Target, the coenzyme Q-binding protein COQ10 START domain-containing protein from Pseudonocardiaceae: MRSTQLWAVVPWVAPDVAFGRLVDATVFPALSEEIRSIDEARPPAPGVPRHTEWAVAFRRGVLRWTQWENIDHVRRAAVFGQVDGDFAEFGGAWRVQPEDEGCRVVFEVTYDFGIESLASAMDPIAERLLLRVAGDILRGVFGPETELRVDRDHHTTIAEVG
Starting binder, a nanobody of 119 residues: QVQLVESGGGLVQAGGSLRLSCAASGITISNYFMGWYRQAPGKERELVAGIFERIGFDYYADSVKGRFTISRDNAKNTVYLQMNSLKPEDTAVYYCAAIHSGNKGLDYWGQGTQVTVSS

Here is the predicted structure of the unmutated complex.
């Protein structure tokens, strides 16, 4: 199991505006060529989270999974996890935190393919892909000059954030 | 009933070659990570080479890169390991394994085939 995060400081965008740009994942395929498709499988309903179906290019093939999504407008977090698909474990969040005259936007992800003997070879490749996709989204949403930072703490799950 | 049957092991001089085969029944190999593992006496089992067709990923351990080649024939539901330039340290029991990503089923293992490389 690996965890990683990518973040950007967006000094000219209010936190609610920034978060509003991140809550609909079905717009992300236009922002990253690695994303082959994202389709709504189940709309949100009381007690039932939205499901989206993802197909993302990986090496010479495609990673596929169905993802539940919960949008917390109070905390400005779009939390997600795998319902079913190519991962053994997969989940994370988009989070937006006020910072100075703008905000900090954080992408967090935890994943595991469930093949321990292959993890050291395959997980770094998957990490690079997931960070590239998240970076493409951030630059597509906030502009091509958006400065990105990476946290490479590989042994933590999603940390508690205050 | 799932069965993986390895063949092609034997005794060979250093510098020689062997080709291992793994015939699968009860599964479709393209749906699994198909790996060759080896275990020498007193050592832990290690992944030597593997194919993960669905995501287009091939793996080789550093100790065998350039010498071993994994391949498959989906029509025969069979995976191969071509082992060239064999060294005494390649001596081990070689196992074929089928591992499903996403925890969708059981991992399957063959009985193993002995490879012995004499100096």
């Amino acid at each position: 199991m690996r965890s990683t995060q990518l973040w950007a400081v967006v000094p000219w965008v209010a936190p609610d505006v920034a978060f509003g740009r991140l809550v609909d994942a079905t717009v992300f395929p236009a922002l990253s060529e690695e994303i082959r498709s994202i389709d709504e499988a189940r709309p949100p309903a009381p007690g039932v989270p939205r499901h989206t179906e993802w197909a993302v290019a990986f090496r010479r093939g495609v990673l596929r999974w169905t993802q539940w999504e919960n949008i917390d407008h109070v905390r400005r977090a779009a939390v997600f996890g795998q319902v079913d698909g190519d991962f053994a474990e997969f989940g994370g969040a988009w989070r937006v935190q006020p910072e100075d005259e703008g905000c900090r936007v954080v992408f967090e992800v935890t994943y595991d393919f469930g093949i321990e003997s292959l993890a050291s070879a395959m997980d770094p490749i998957a990490e690079r892909l997931l960070l590239r996709v998240a970076g493409d989204i951030l630059r597509g949403v906030f502009g091509p000059e958006t400065e990105l930072r990476v946290d490479r703490d590989h042994h933590t799950t999603i940390a508690e954030v205050g | 009933q799932v069965q993986l049957v390895e063949s092609g092991g034997g005794l060979v001089q250093a510098g020689g070659s062997l080709r291992l085969s793994c015939a699968a029944s009860g599964i479709t190999i393209s749906n699994y990570f198909m790996g060759w593992y080896r275990q020498a006496p007193g050592k832990e089992r290690e992944l030597v080479a593997g194919i993960f067709e669905r995501i287009g990923f091939d793996y080789y351990a550093d100790s065998v890169k350039g010498r071993f080649t994994i391949s498959r024939d989906n029509a025969k539901n069979t995976v191969y390991l071509q082992m060239n330039s064999l060294k005494p340290e390649d001596t081990a029991v070689y196992y074929c394994a089928a591992i499903h990503s996403g925890n969708k089923g059981l991992d399957y293992w063959g009985q193993g085939t002995q490879v012995t490389v004499s100096s």

Residues are numbered sequentially along each chain, not by an antibody scheme. The binding outcomes here are computed from modelled complexes, as are the structures themselves; nothing was measured.

The site on the target has three parts. A largely nonpolar helical patch offers S117, L118, A121, M122 and I125, with I115 in the loop just before it. A strand edge and its loop supply F58, R59, R60, G61, V62 and L63. A second stretch, Q82 to A88, carries two acids, D84 and D86.

In the starting model, the binder's F33 (CDR1) and F52, F57 and Y59 (CDR2) lie against the helical patch. I55 sits over target F58 and L63, R54 forms a salt bridge with target D86, and D58 forms one with target R60. CDR3 runs along the acidic stretch, where K104 pairs with target D84. Each substitution below is tested on the incumbent, the best design so far.

## Trial 1: K to T at position 104

Briefly: K to T at position 104 in CDR3, and binding? No real effect is predicted, so the incumbent stays. K104 forms a salt bridge with target D84, while T104 makes no steady contact with the target. T is uncharged and cannot replace that bridge, so the inference is that the bridge contributes little here.

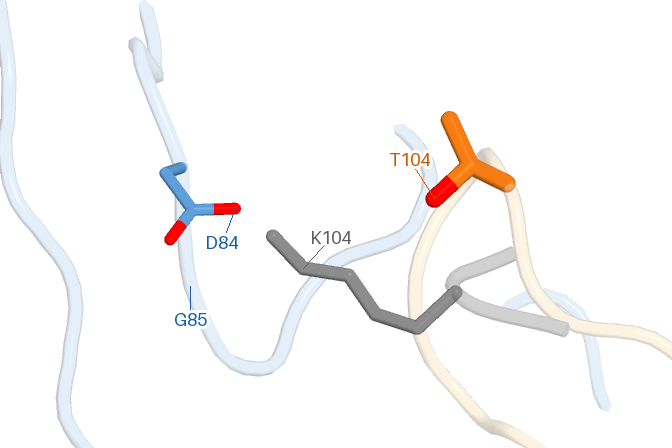
K to T at position 104, with the old side chain in gray, the new one in orange and target residues D84 and G85 in blue. Only one of the repeated predictions is pictured each time, with dashes for its possible hydrogen bonds; the description keeps to bonds found in a majority of the models.

## Trial 2: G to R at position 102

Would you expect G to R at position 102, in CDR3, to help this binder engage the target? No, predicted engagement seems unaffected, and the incumbent stays. G102 shares a backbone-to-backbone hydrogen bond with target F113. R102 instead forms a salt bridge with target D84 and packs against F87, but K104 loses its own bridge to D84. One positive charge appears to stand in for another, with little net gain.

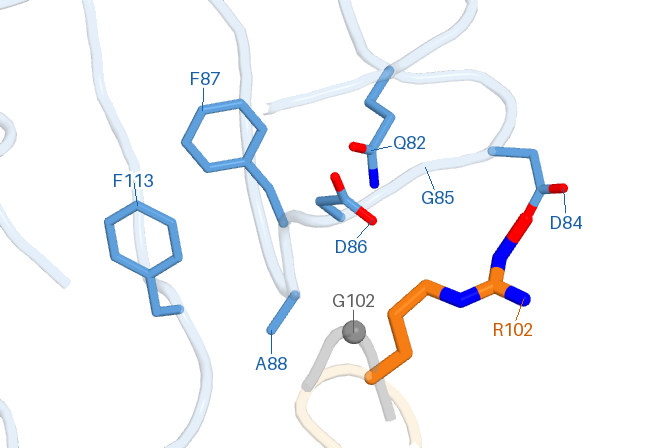
G to R at position 102, shown with target residues D84, D86, F87 and F113.

## Trial 3: Y to K at position 59

How does the variant with Y to K at position 59, in CDR2, stack up against the incumbent on binding? Far behind it, by prediction, so Y59 stays. Y59 rests on target L118 and A121. With K59 the model gives no reliable placement, so its contacts cannot be read. A likely reason is that a charged chain suits this nonpolar surface poorly.

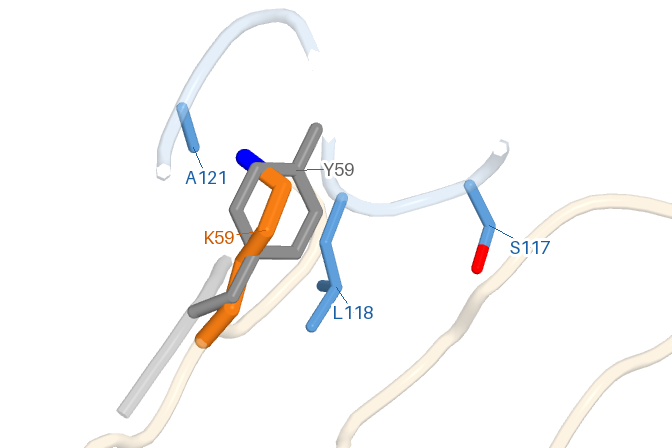
Y to K at position 59, shown with target residues S117, L118 and A121.

## Trial 4: F to L at position 33 and F to W at position 52

What happens to binding if we go with F to L at position 33 (CDR1) together with F to W at position 52 (CDR2)? It gets much weaker, the model predicts, and the incumbent stays. F33 packs against target I115 and L118, and F52 against I115 and M122. Neither new side chain is placed reliably. One substitution removes a ring and the other adds bulk, but the pair cannot show which does the harm.

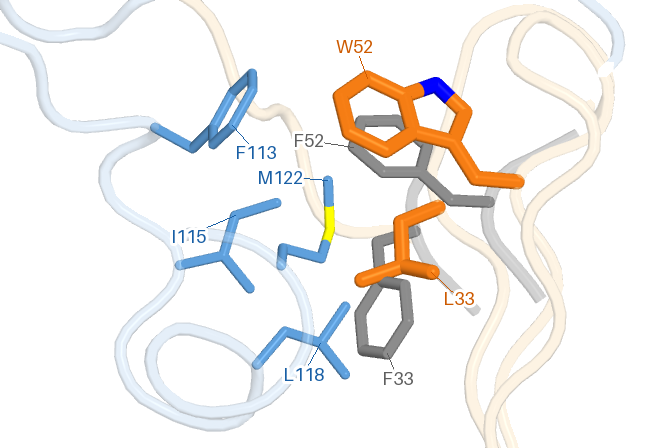
F to L at position 33 and F to W at position 52, shown with target residues I115, L118 and M122.

## Trial 5: G to A at position 56 and G to N at position 102

Briefly: G to A at position 56 (CDR2) with G to N at position 102 (CDR3), and binding? The prediction is that the pair impairs it, so both glycines stay. G56 sits lightly beside target R59, R60 and G61, while G102 has its backbone hydrogen bond with F113. The variant's pose is too uncertain to show what became of either, and the blame cannot be divided.

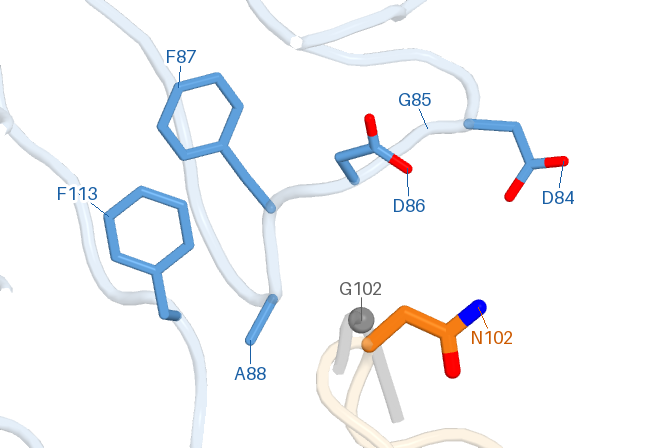
G to N at position 102, shown with target residues D86, F87 and F113.

## Trial 6: Y to F at position 59

Would you expect Y to F at position 59 to help this binder engage the target? No, engagement is predicted to be about the same, and the incumbent stays. F59 packs against target L118 and A121 just as Y59 does. The substitution removes only a hydroxyl, so the ring is probably what matters in this spot.

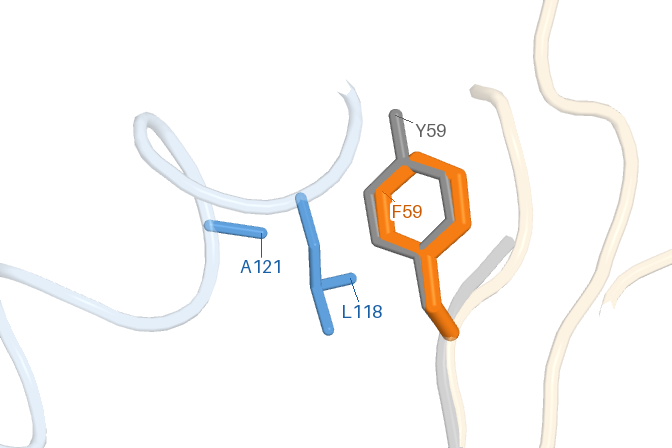
Y to F at position 59, shown with target residues L118 and A121.

## Trial 7: F to Y at position 57 and D to E at position 58

How does the variant with F to Y at position 57 and D to E at position 58, both in CDR2, stack up against the incumbent? Far behind it in predicted binding, so neither is kept. F57 covers target R59, L118, A121, M122 and I125, and D58 forms a salt bridge with R60. Both substitutions are chemically mild, and with no dependable pose for the variant, the contacts do not explain so large a drop.

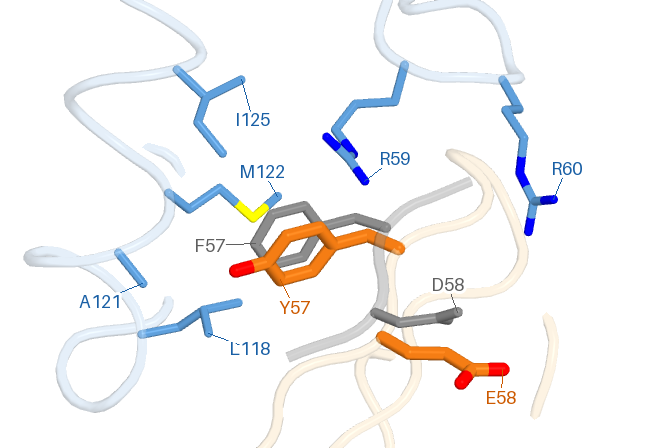
F to Y at position 57 and D to E at position 58, shown with target residues R59, R60, L118 and M122.

## Trial 8: I to L at position 55 and S to V at position 101

What happens to binding if we go with I to L at position 55 (CDR2) and S to V at position 101 (CDR3)? It is predicted to improve, and both substitutions carry forward into a new incumbent. L55 keeps its packing on target F58 and L63, loses M122, and has backbone hydrogen bonds with both R60 and G61, where I55 had only the one with G61. S101 gave a side-chain hydrogen bond to the backbone of D86; V101 packs against D86 instead. Nearby, N103 gains hydrogen bonds with V83 and F87, while F57 loses A121 and M122. The added hydrogen bonds may account for the gain, but the two substitutions are not separated.

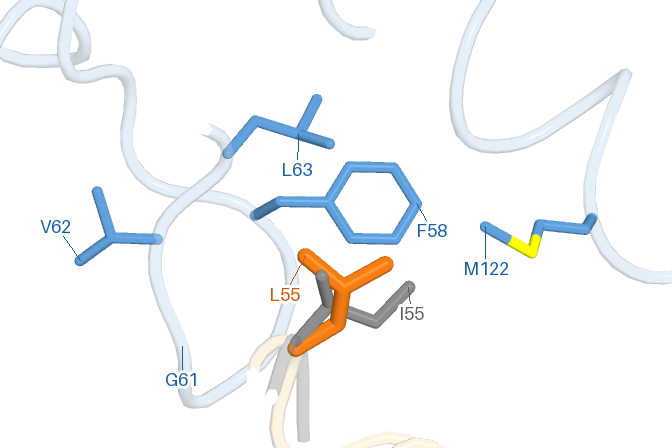
I to L at position 55, shown with target residues F58, G61, L63 and M122.

## Trial 9: G to E at position 56 and F to I at position 57

Briefly: G to E at position 56 with F to I at position 57, and binding? The pair is predicted to impair it severely, and the incumbent stays. G56 gives a backbone hydrogen bond to target R60, and F57 packs on R59 and L118. Neither replacement has a trustworthy position. I57 is smaller than F and has no ring, which may matter, but E56 changed at the same time.

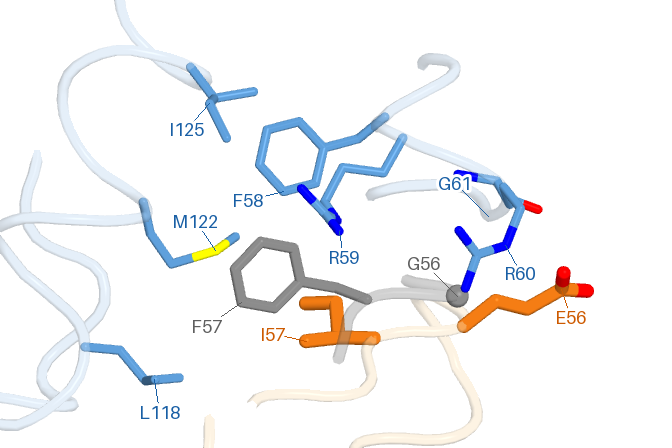
G to E at position 56 and F to I at position 57, shown with target residues R59, R60, L118 and M122.

## Trial 10: G to R at position 102, on the new incumbent

Would you expect G to R at position 102 to help now that L55 and V101 are in place? No, it is predicted to hinder engagement, so G102 stays. R102 again forms a salt bridge with target D84, and F57 regains M122. But N103 loses its hydrogen bonds with V83 and F87, and L55 loses the one with R60. The new bridge seems not to repay those losses.

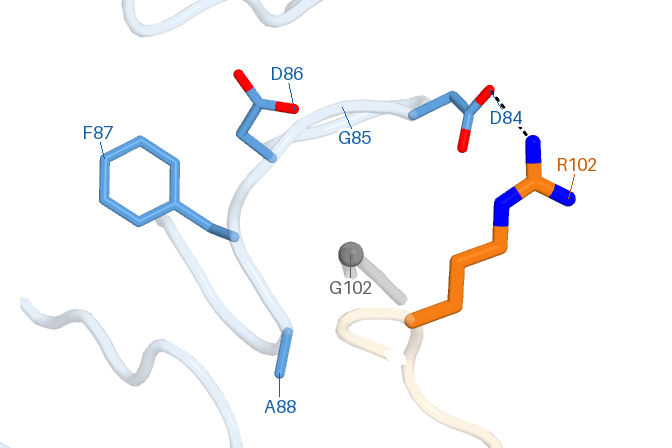
G to R at position 102, shown with target residues D84, D86 and F87.

## Trial 11: Y to D at position 59

How does the variant with Y to D at position 59 stack up against the incumbent on binding? Behind it, according to the prediction, so Y59 stays. Y59 packs on target L118 and A121, whereas D59 makes only slight contact with them; F57 does pick up M122. A small, charged side chain is probably a poor match for this nonpolar surface.

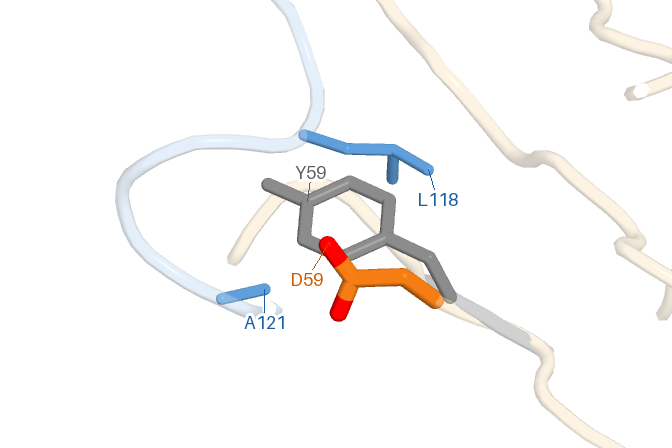
Y to D at position 59, shown with target residues L118 and A121.

## Trial 12: L to E at position 55 and G to D at position 102

What happens to binding if we go with L to E at position 55 and G to D at position 102? It is predicted to become much weaker, and the incumbent stays. L55 packs on target F58 and L63, and G102 lies close to D86. The variant's pose is unreliable. Each substitution brings a negative charge, one to a nonpolar pocket and one near an acid, so either could plausibly hurt.

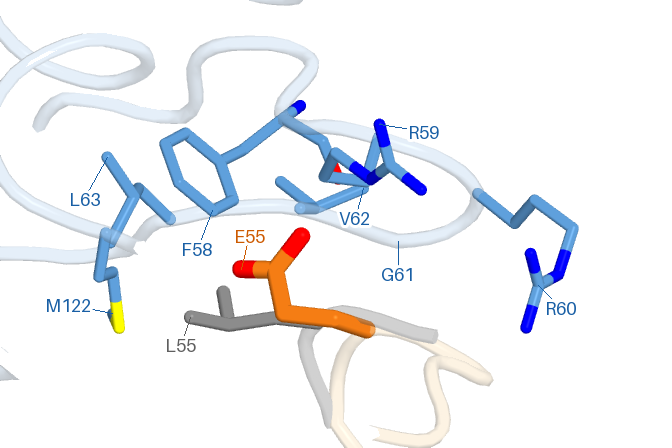
L to E at position 55, with the variant laid onto the earlier design's pose, shown with target residues F58, G61 and L63.

## Trial 13: G to L at position 102

Briefly: G to L at position 102, and binding? A large loss is predicted, with the incumbent unchanged. G102 has only light contact with target G85, D86, F87 and A88, and L102 has no dependable placement. L is bulkier than G and, unlike R, has no charge to offer the nearby acids, which may be why it fares so badly.

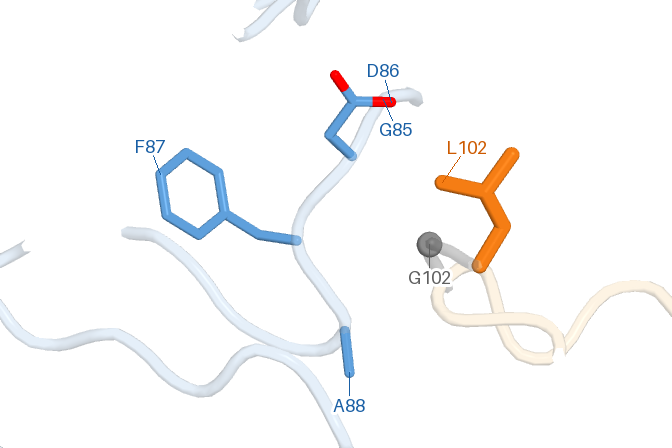
G to L at position 102, shown with target residues G85, D86, F87 and A88.

## Trial 14: F to L at position 52

Would you expect F to L at position 52 to help this binder engage the target? Yes, the prediction is that it should, and L52 carries forward into a new incumbent. F52 packs on target I115 and M122; L52 keeps only M122. Elsewhere F57 regains M122, N103 packs on G114, and the K104 side chain hydrogen-bonds to the backbone of G85. Against that, N103 loses its hydrogen bonds with V83 and F87, and L55 the one with R60. The contacts are mixed and do not clearly explain the gain, though a smaller nonpolar side chain evidently suits the model here.

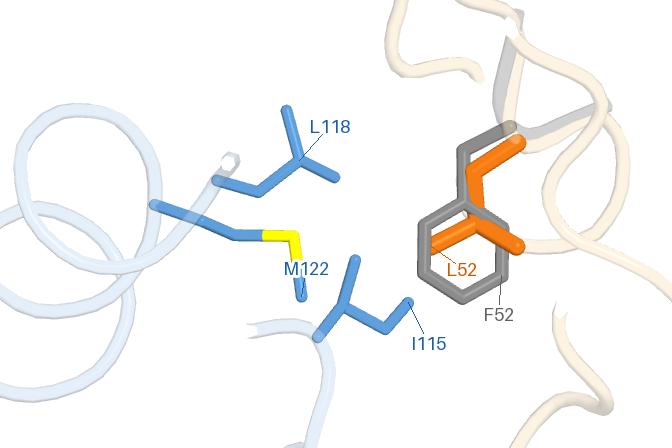
F to L at position 52, shown with target residues I115, L118 and M122.

## Trial 15: F to Y at position 33 and N to A at position 103

How does the variant with F to Y at position 33 and N to A at position 103 stack up against the incumbent? Ahead of it in predicted binding, so both substitutions carry forward. Y33 keeps target I115 and L118 and adds a hydrogen bond to S117, a residue that framework Y37 and L47 now give up. A103 trades G114 for packing on A88 and a backbone hydrogen bond with F87. R54 also gains a hydrogen bond to the backbone of V62, L52 reaches L118, and L55 reaches G61. The added polar group on Y33 may help, but the pair shares the credit.

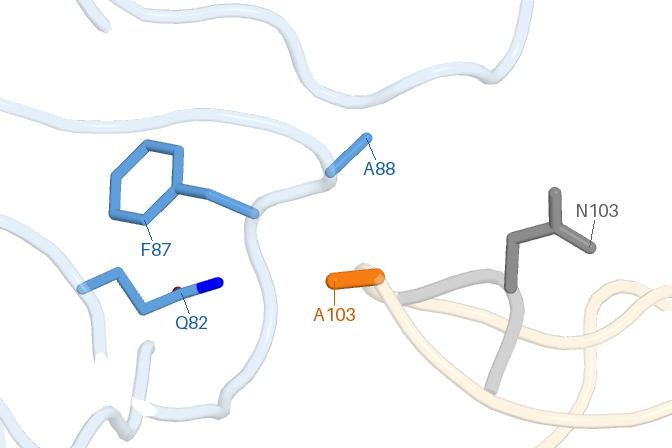
N to A at position 103, with the old binder laid onto the new pose, shown with target residues Q82, F87 and A88.

## Trial 16: F to L at position 57

What happens to binding if we go with F to L at position 57? It is predicted to weaken, so F57 stays. F57 packs on target F58, R59, L118, A121, M122 and I125; L57 keeps only R59, L118 and M122. L52 also loses M122, and L55 loses G61. The smaller side chain probably covers too little of the surface.

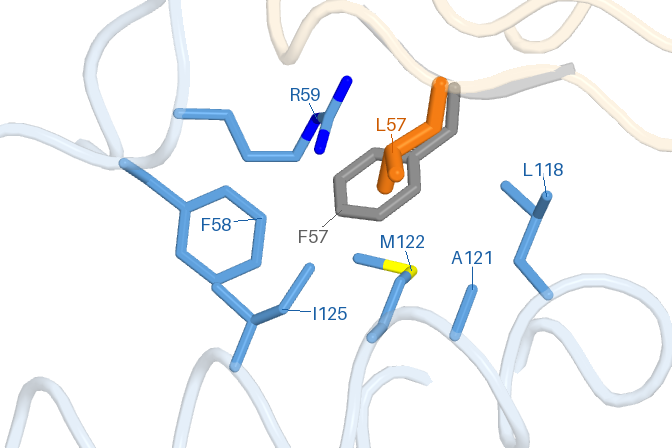
F to L at position 57, shown with target residues F58, L118, A121, M122 and I125.

## Trial 17: L to F at position 52 and R to V at position 54

Briefly: L to F at position 52 with R to V at position 54, and binding? The prediction is a severe loss, and the incumbent stays. L52 packs on target L118 and M122. R54 forms a salt bridge with D86 and a hydrogen bond to the backbone of V62. The variant has no reliable pose, but V is uncharged and cannot form that bridge. This is a likely contributor, though not one the pair isolates.

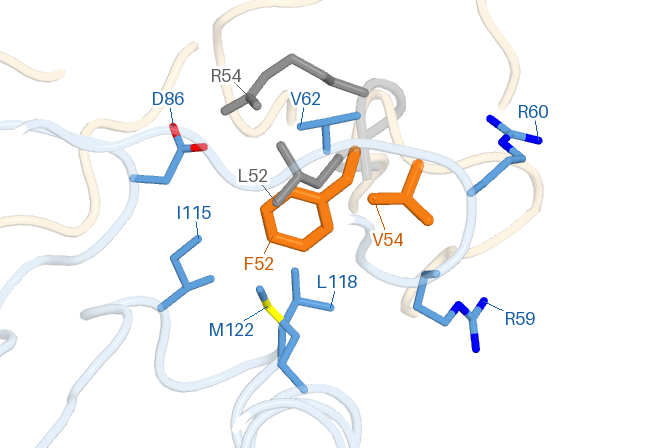
L to F at position 52 and R to V at position 54, with the variant laid onto the earlier design's pose, shown with target residues V62, D86, L118 and M122.

## The design that comes out ahead

The overall best is the incumbent from trial 15, predicted to bind far better than the start. It carries Y33, L52, L55, V101 and A103: QVQLVESGGGLVQAGGSLRLSCAASGITISNYYMGWYRQAPGKERELVAGILERLGFDYYADSVKGRFTISRDNAKNTVYLQMNSLKPEDTAVYYCAAIHVGAKGLDYWGQGTQVTVSS

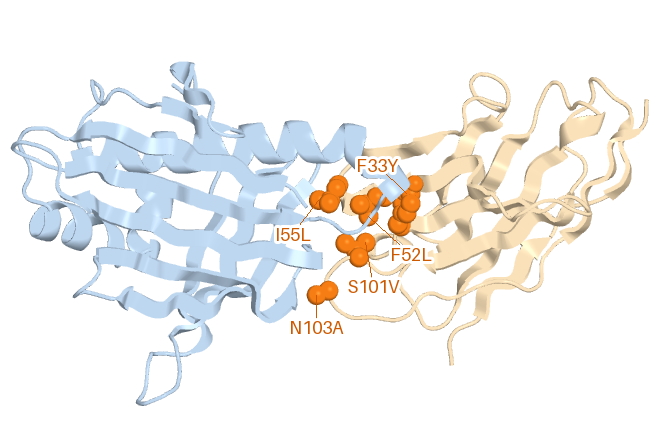
The whole final complex, with the target in pale blue, the binder in pale orange and the side chains that differ from the start as orange spheres.

## What this target wants from a binder

The predictions favor a nonpolar CDR2 face against the target's helical patch. Position 57 carries the broadest contact and favors F: L alone is predicted to be worse, and Y and I also fail, though each in a pair. Position 59 wants an aromatic ring, with Y and F about level and the charged K and D both worse. Position 52 favors L over F; W did badly, but only alongside another substitution.

Around the target's strand edge, L at position 55 looks suitable and an acid there looks risky, though both were tested in pairs. R54 is worth keeping for its bridge to target D86, again on paired evidence. G56 and D58 are also best left alone, with the same doubt.

Along the acidic stretch, position 102 favors G. R is level at first and worse later, L is far worse, and N and D fail in pairs. K104 seemed dispensable in the starting design. Y33, V101 and A103 belong to the best design, but none was tested alone. Above all, the predictions advise against placing charge on the nonpolar patch or trading the backbone hydrogen bonds of CDR3 for a single new salt bridge.